Side-chain replacements in a nanobody against a rubredoxin-like protein

The target was a rubredoxin-like domain-containing protein from Bacteria candidate phyla.

Target sequence: MIKYECKGCGTLIYLEEEGEPSCPVCRMTMTELGECKKPAKIKKFICPECEHVFYMETGDYPYKCPFCDYTFPPTPKLQQEEKL

Starting nanobody (both chains numbered sequentially): EVQLVESGGGLVQPGGSLRLSCAASGVTSSHNLMGWFRQAPGKGREFVATHLIYYTIDRTNYADSVKGRFTISRDNAGNSVYLQMNSLRAEDTAVYYCLFMVFRYDGGGYQESYWGQGTQVTVSS

The two are predicted to dock like this:
Amino acid sequence: MIKYECKGCGTLIYLEEEGEPSCPVCRMTMTELGECKKPAKIKKFICPECEHVFYMETGDYPYKCPFCDYTFPPTPKLQQEEKL
Amino acid sequence: EVQLVESGGGLVQPGGSLRLSCAASGVTSSHNLMGWFRQAPGKGREFVATHLIYYTIDRTNYADSVKGRFTISRDNAGNSVYLQMNSLRAEDTAVYYCLFMVFRYDGGGYQESYWGQGTQVTVSS
């Protein structure tokens, strides 16, 4: 896998193939940290709009797709705490 | 209307300390990114320190150049962010900008980002 770090908020993502992702949380530029073995505690996400696959550390959740403008639905915790 | 009020900049000698403050008003959010970026003359704006509260995440993140010298923190309400700057160096001279970013879900999702007008930090003998 290829590891990426957000220079704005420190979010990590992992891709199976090299790409140019934006941060799925804050949308700032991500820096490629290099190749790594699959981490033990990651979760798979698939964008329903562009079908790109990315992984985040367990406990993280995406706001936007790293490759398009799709917004992931808020979790019940996010909805309750923001109380929109 | 959202407002960011920055304070705490000034002139200080090398090795000195400053504490920057940024207060956000006109917005309510428990999930946001707050932090500090800086811009030296003739250079682009660079990341300094951020504090993300989002979903189950509570994370601080620092530029390598400031790790161990700068500390980001918030007040209890989470609407003010602070940057404690210790062991200041000439290369820390810049305009420091506060960032406040909110994650909105209405209308298909909008990221709202607010920047302060900046506070000057000058480190000189």
């Amino acid at each position: 896998m290829i590891k990426y770090e957000c220079k704005g908020c420190g979010t990590l993502i992992y891709l199976e193939e090299e790409g140019e992702p934006s941060c799925p949380v804050c949308r700032m530029t991500m820096t490629e940290l290099g190749e790594c073995k699959k981490p033990a505690k990651i979760k798979k996400f698939i964008c329903p709009e562009c079908e790109h696959v990315f992984y985040m550390e367990t406990g993280d959740y995406p706001y936007k797709c790293p490759f398009c403008d799709y917004t992931f639905p808020p979790t019940p915790k996010l909805q309750q705490e923001e109380k929109l | 209307e959202v407002q960011l009020v920055e304070s705490g900049g000034g002139l200080v000698q090398p090795g000195g300390s400053l504490r920057l403050s940024c207060a956000a008003s006109g917005v309510t959010s428990s999930h946001n990114l707050m932090g500090w970026f800086r811009q030296a003359p003739g250079k682009g704006r660079e990341f300094v320190a951020t504090h993300l509260i989002y979903y189950t995440i509570d994370r601080t993140n620092y530029a390598d150049s400031v790790k161990g010298r700068f500390t980001i923190s918030r007040d209890n309400a989470g609407n003010s962010v602070y940057l404690q700057m210790n062991s200041l160096r000439a290369e820390d001279t810049a305009v420091y900008y506060c960032l406040f970013m909110v994650f909105r879900y209405d209308g298909g999702g909008y990221q709202e980002s607010y920047w302060g007008q900046g506070t000057q930090v000058t480190v000189s003998s």

All structures and outcomes described here were computed, and none was measured in an assay.

1. The L52F + G108D mutant was predicted to bind far more weakly than the starting nanobody. In CDR2, L52 had rested against target C9 and V25, whereas phenylalanine reached only V25. In CDR3, D108 kept a backbone hydrogen bond to target T71 and added one to target K64. The pose shifted, perhaps to accommodate the larger ring, and binder S29 and S30 lost their hydrogen bonds to target E82. The starting design remained the incumbent.

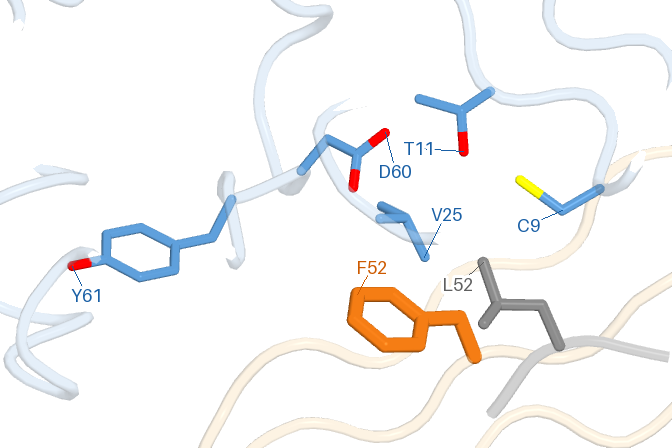
L52F, with the old side chain in gray, the new one in orange and target C9, T11, V25, D60 and Y61 in blue. The close-ups each come from a single predicted structure, whose polar contacts are dashed; the text goes by what most predictions agree on, which may be fewer bonds.

2. With L52D + T56V + R104P, predicted affinity fell sharply. The complex could not be modelled reliably, so any explanation is tentative. Aspartate would bring a charge to nonpolar target C9 and V25, valine lacks the hydroxyl with which T56 bonded to the target G59 backbone, and proline could disturb the main-chain bond from CDR3 to target Y63.

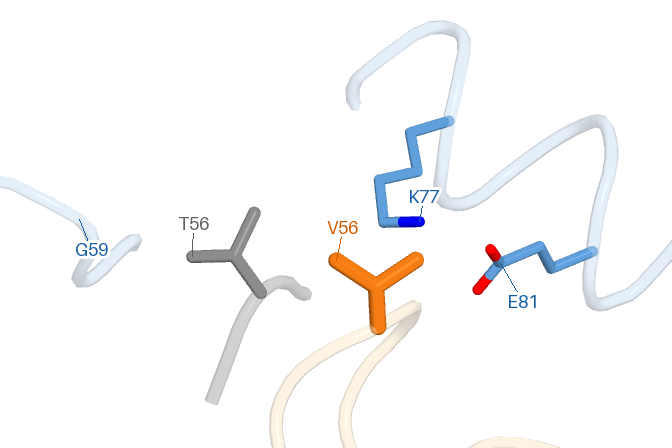
T56V laid onto the incumbent's pose, near target G59, K77 and E81.

3. Y55G + Q111K was predicted to strengthen binding and became the incumbent. Glycine gave up the tyrosine's packing against target G59, D60, Y61, T75 and L78, and K111 in CDR3 lost the glutamine's contacts with target C26, R27 and Y63. Elsewhere, binder Y54 gained contact with target P62, and binder M101 and E112 engaged target Y63. The replacements may have let other residues settle more favorably.

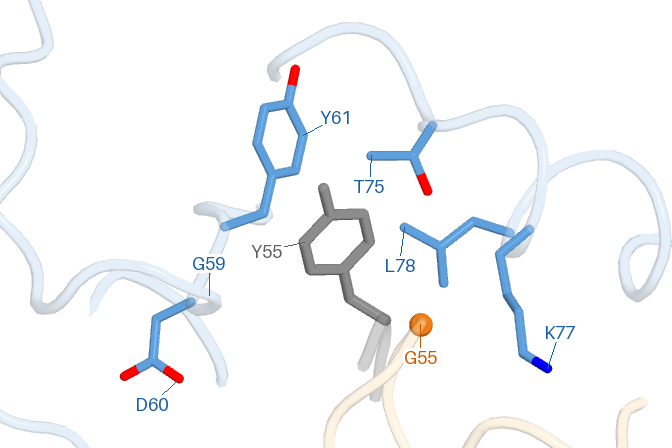
Y55G among target G59, D60, Y61, T75, K77 and L78.

4. Y54R + T56Q + Y105F greatly lowered predicted affinity. No dependable pose emerged. In the incumbent, Y54 of CDR2 lay against target V25, P62, Y63 and L78 and hydrogen-bonded to the backbone of P62 and Y63, while Y105 of CDR3 covered target Y63, T71 and P74. T56 was peripheral. Arginine seemed poorly suited to the largely nonpolar site of Y54, although its effect was not isolated.

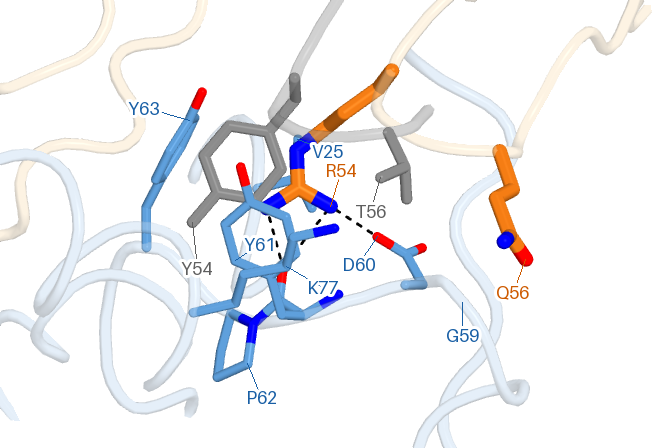
Y54R and T56Q, with target V25, G59, P62, Y63 and K77.

5. The mutant carrying Y54L + I57D + R104E was predicted to bind much more weakly. Its placement on the target was uncertain. Leucine could not supply the hydrogen bonds of the Y54 hydroxyl, and aspartate might have been repelled by target D60, against which I57 had packed. R104E also reversed a charge in CDR3.

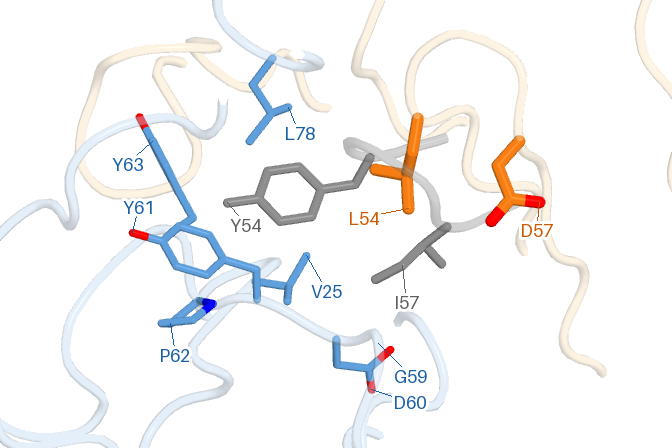
Y54L and I57D laid onto the incumbent's pose, beside target V25, D60, P62, Y63 and L78.

6. For S29H + F103I, the predicted loss of affinity was large. In CDR1, S29 had only grazed target E81, and histidine found no stable partner. In CDR3, F103 had spanned target V25 and Y63, but isoleucine retained only Y63. This suggested that the reach of the aromatic ring mattered.

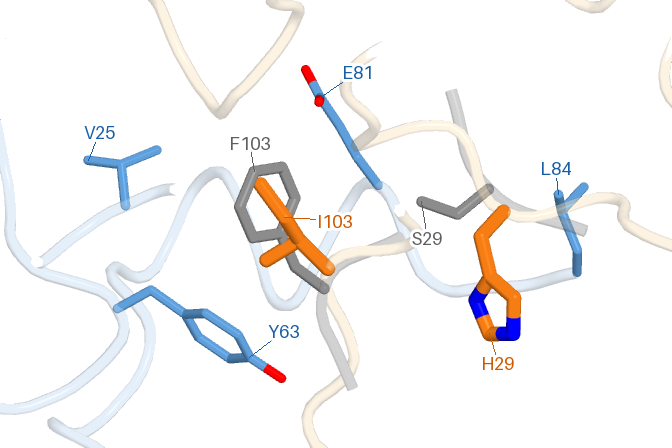
F103I and S29H, with target V25, Y63, E81 and L84.

7. S29Y + L99P + R104K was predicted to weaken binding. Y29 merely brushed the target's C-terminal residues, P99 lost a marginal contact with target M28, and K104 preserved the backbone bond to target Y63. These small changes did not readily explain the result, though proline may have strained the base of CDR3.

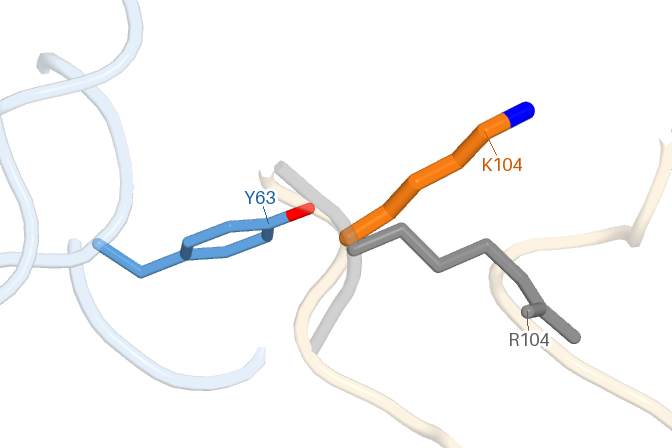
R104K beside target Y63.

8. After T50V + Y54N, predicted affinity fell steeply. In CDR2, T50 had hydrogen-bonded to the backbone of target G8, whereas valine, lacking a hydroxyl, leaned on target C9. N54 kept only a faint contact with target L78 in place of the tyrosine's packing and hydrogen bonds. Either loss could have contributed.

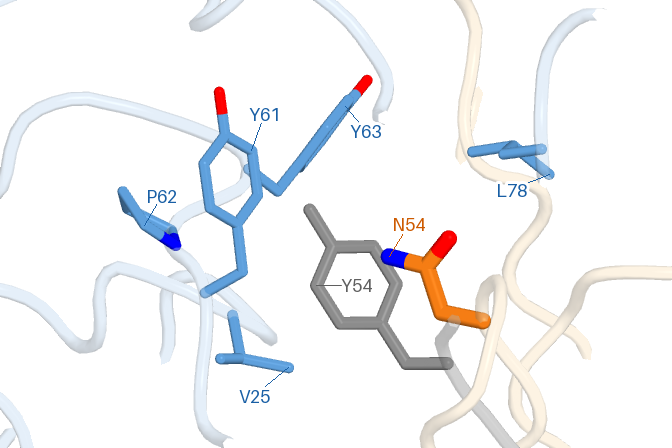
Y54N amid target V25, Y61, P62, Y63 and L78.

9. The G55N + G108D mutant was predicted to bind more tightly, and both replacements were carried forward. N55 hydrogen-bonded to target T75 and packed against T75 and L78, while position 108 had no lasting contact before or after. The compact polar side chain at 55 was therefore the likelier source of the gain. The tolerance of D108 here also pointed to L52F as the probable liability in the first mutant.

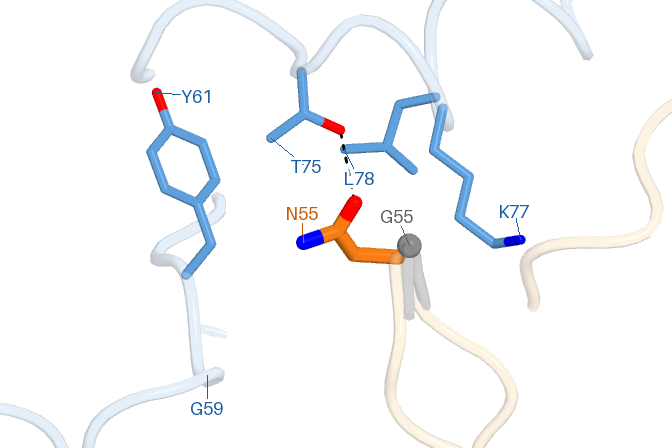
G55N near target G59, Y61, T75, K77 and L78.

10. H31P + N55G was predicted to weaken binding severely. H31 in CDR1 had lain against target helix residues K77, L78 and E81, none of which proline held. Glycine gave up the hydrogen bond to target T75, and binder S30 lost its bond to target E81. Both loops appeared to loosen their hold on this region.

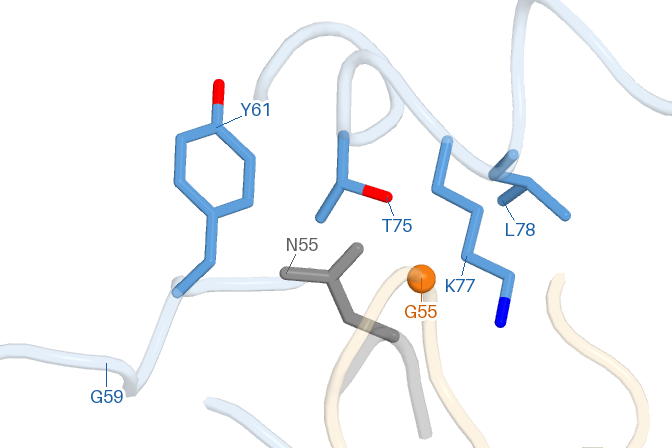
N55G, with target G59, Y61, T75, K77 and L78.

11. Predicted affinity for Y54F + N55F + T56I fell below that of the incumbent. Each replacement removed a hydrogen-bonding group, releasing the target backbone at P62, Y63 and G59 as well as target T75. In a shifted pose, F54 still packed on target V25 and Y63, F55 met target P74, L78 and E82, and I56 met target E81. Nonpolar contact apparently did not make up for the lost polar interactions.

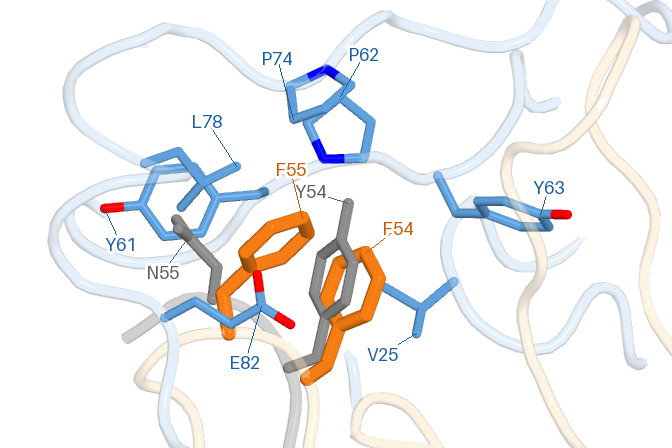
Y54F and N55F among target V25, P62, Y63, P74, L78 and E82.

12. L33G + Y105S produced a large fall in predicted affinity. The model gave no trustworthy arrangement of the chains. Serine was probably too small to replace Y105 across target Y63, T71, P74 and E82. L33 had made only glancing contacts, but glycine there may have made CDR1 more flexible.

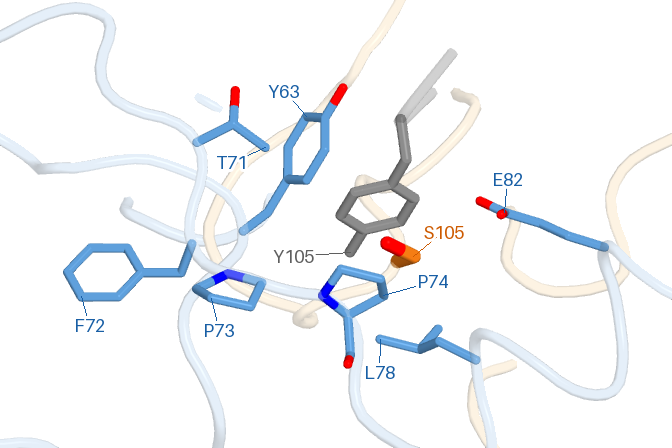
Y105S laid onto the incumbent's pose, with target Y63, T71, P74 and E82.

13. With Y54L + F103L + R104V, the nanobody was predicted to bind far more weakly. Its binding mode could not be assigned with confidence. All three original residues had contacted target Y63, and both rings had also touched target V25. Leucine preserved hydrophobicity but probably not the flat shape suited to this patch.

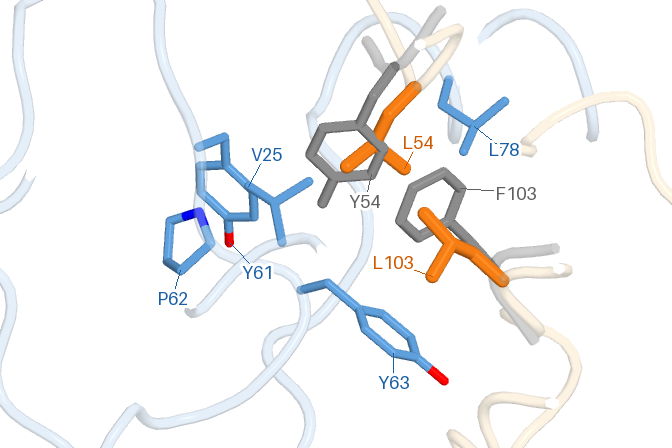
Y54L and F103L beside target V25, Y61, P62, Y63 and L78.

14. I57L + F103H lowered predicted affinity. Position 57 remained at the fringe, near target D60. H103 still lay against target Y63 but exchanged packing on target V25 for a hydrogen bond to its backbone, and binder E112 lost a salt bridge to target K64. A polar ring may have suited this site less well than phenylalanine.

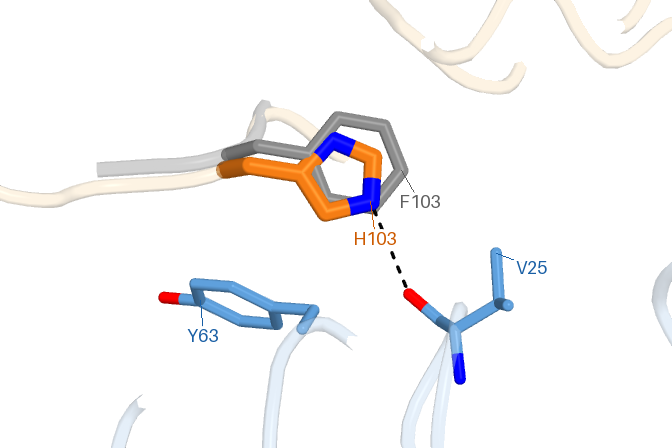
F103H with target V25 and Y63.

15. With S29F + T56N + K111P, predicted affinity rose, and this mutant became the incumbent. F29 packed against target E82, while binder S30 and H31 formed new hydrogen bonds in the target E81–E82 segment. N56 lost the threonine's bond to target G59, and P111, like the lysine, had no persistent contact. Better seating of CDR1 or a stiffer CDR3 could have accounted for the gain.

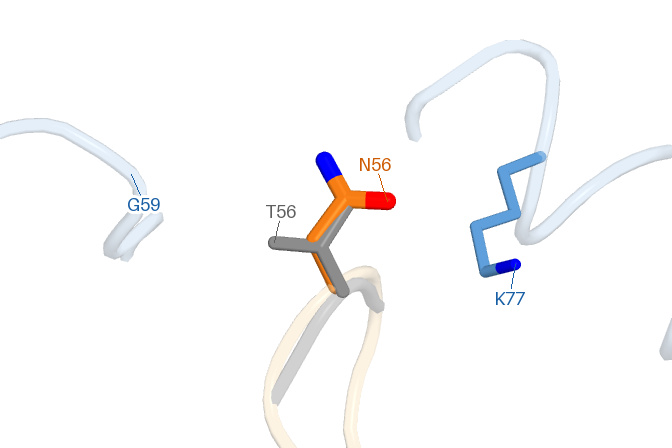
T56N near target G59 and K77.

16. F29S + N56I left predicted affinity essentially unchanged, and the incumbent was retained. Serine gave up most of the contact with target E82, while isoleucine settled against target G59 and K77 and binder R59 regained a salt bridge to target D60. Either these changes offset one another or neither position mattered much.

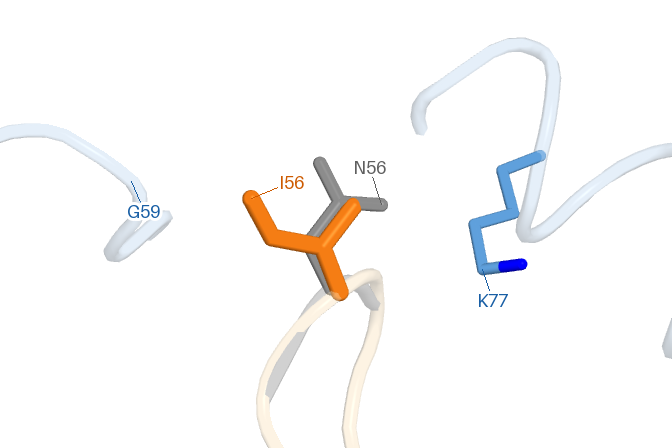
N56I near target G59 and K77.

17. H31Y + N32S + Y54F was predicted to weaken binding markedly. Y31 kept the histidine's contacts with target L78 and E81 but lost target E82, and position 32 made no steady contact in either form. F54 retained most of the tyrosine's packing without its bonds to the target P62 and Y63 backbone. As in mutant 11, this implicated the Y54 hydroxyl without isolating it.

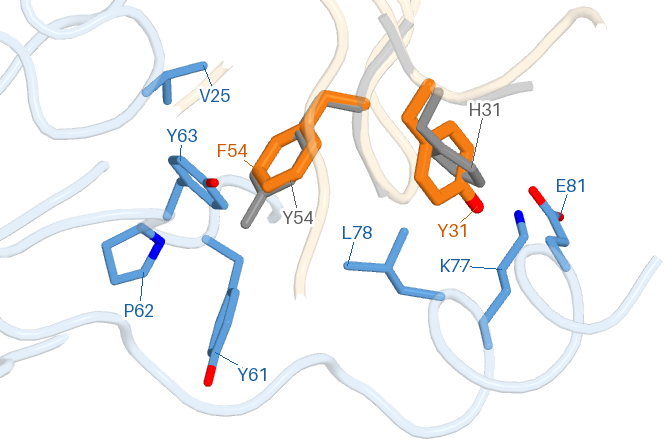
Y54F and H31Y, with target V25, P62, Y63, L78 and E81.

18. The R104H + Y105P mutant was predicted to bind much more weakly. H104 lost the backbone hydrogen bond to target Y63. P105 touched target L78 and E82 instead of the surface formed by target Y63, T71, P74 and L84. Loss of the ring, together with the constraint of proline, probably displaced this part of CDR3.

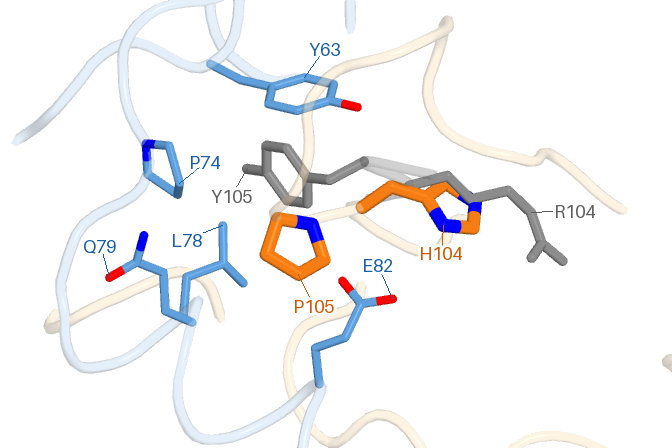
Y105P and R104H, with the incumbent laid onto the mutant's pose, near target Y63, P74, L78, Q79 and E82.

The best design overall was mutant 15, which differed from the start by S29F + Y55N + T56N + G108D + Q111P and was predicted to bind far more tightly, with a confidently modelled interface.

Final sequence: EVQLVESGGGLVQPGGSLRLSCAASGVTFSHNLMGWFRQAPGKGREFVATHLIYNNIDRTNYADSVKGRFTISRDNAGNSVYLQMNSLRAEDTAVYYCLFMVFRYDGDGYPESYWGQGTQVTVSS

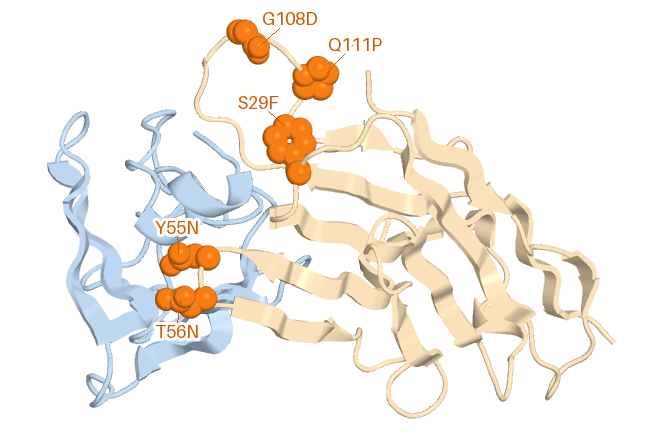
The final complex, with the target in pale blue, the binder in pale orange and the side chains that differ from the start as orange spheres.

Because every mutant combined replacements, preferences at single positions remain inferences. The predictions favored a binder that surrounded target Y63 with aromatic rings: tyrosine at 54, with its hydroxyl bonded to the target backbone, phenylalanine at 103, bridging to target V25, and tyrosine at 105, extending to target T71 and P74. They also favored retaining binder R104, whose backbone bonded to target Y63. Around target G8 and C9, the preferred binder residues were a hydrogen-bonding threonine at 50 and a moderately sized, nonpolar leucine at 52. Along target T75 to E82, they were histidine at 31 and a compact, polar asparagine at 55.

Binder positions 29, 56, 108 and 111 accepted varied side chains and appeared the safest places for further change. The predictions argued against losing the ring or hydroxyl at 54, using aliphatic or polar residues at 103, shrinking 105, adding bulk or charge at 52, and placing proline at 31, 99, 104 or 105.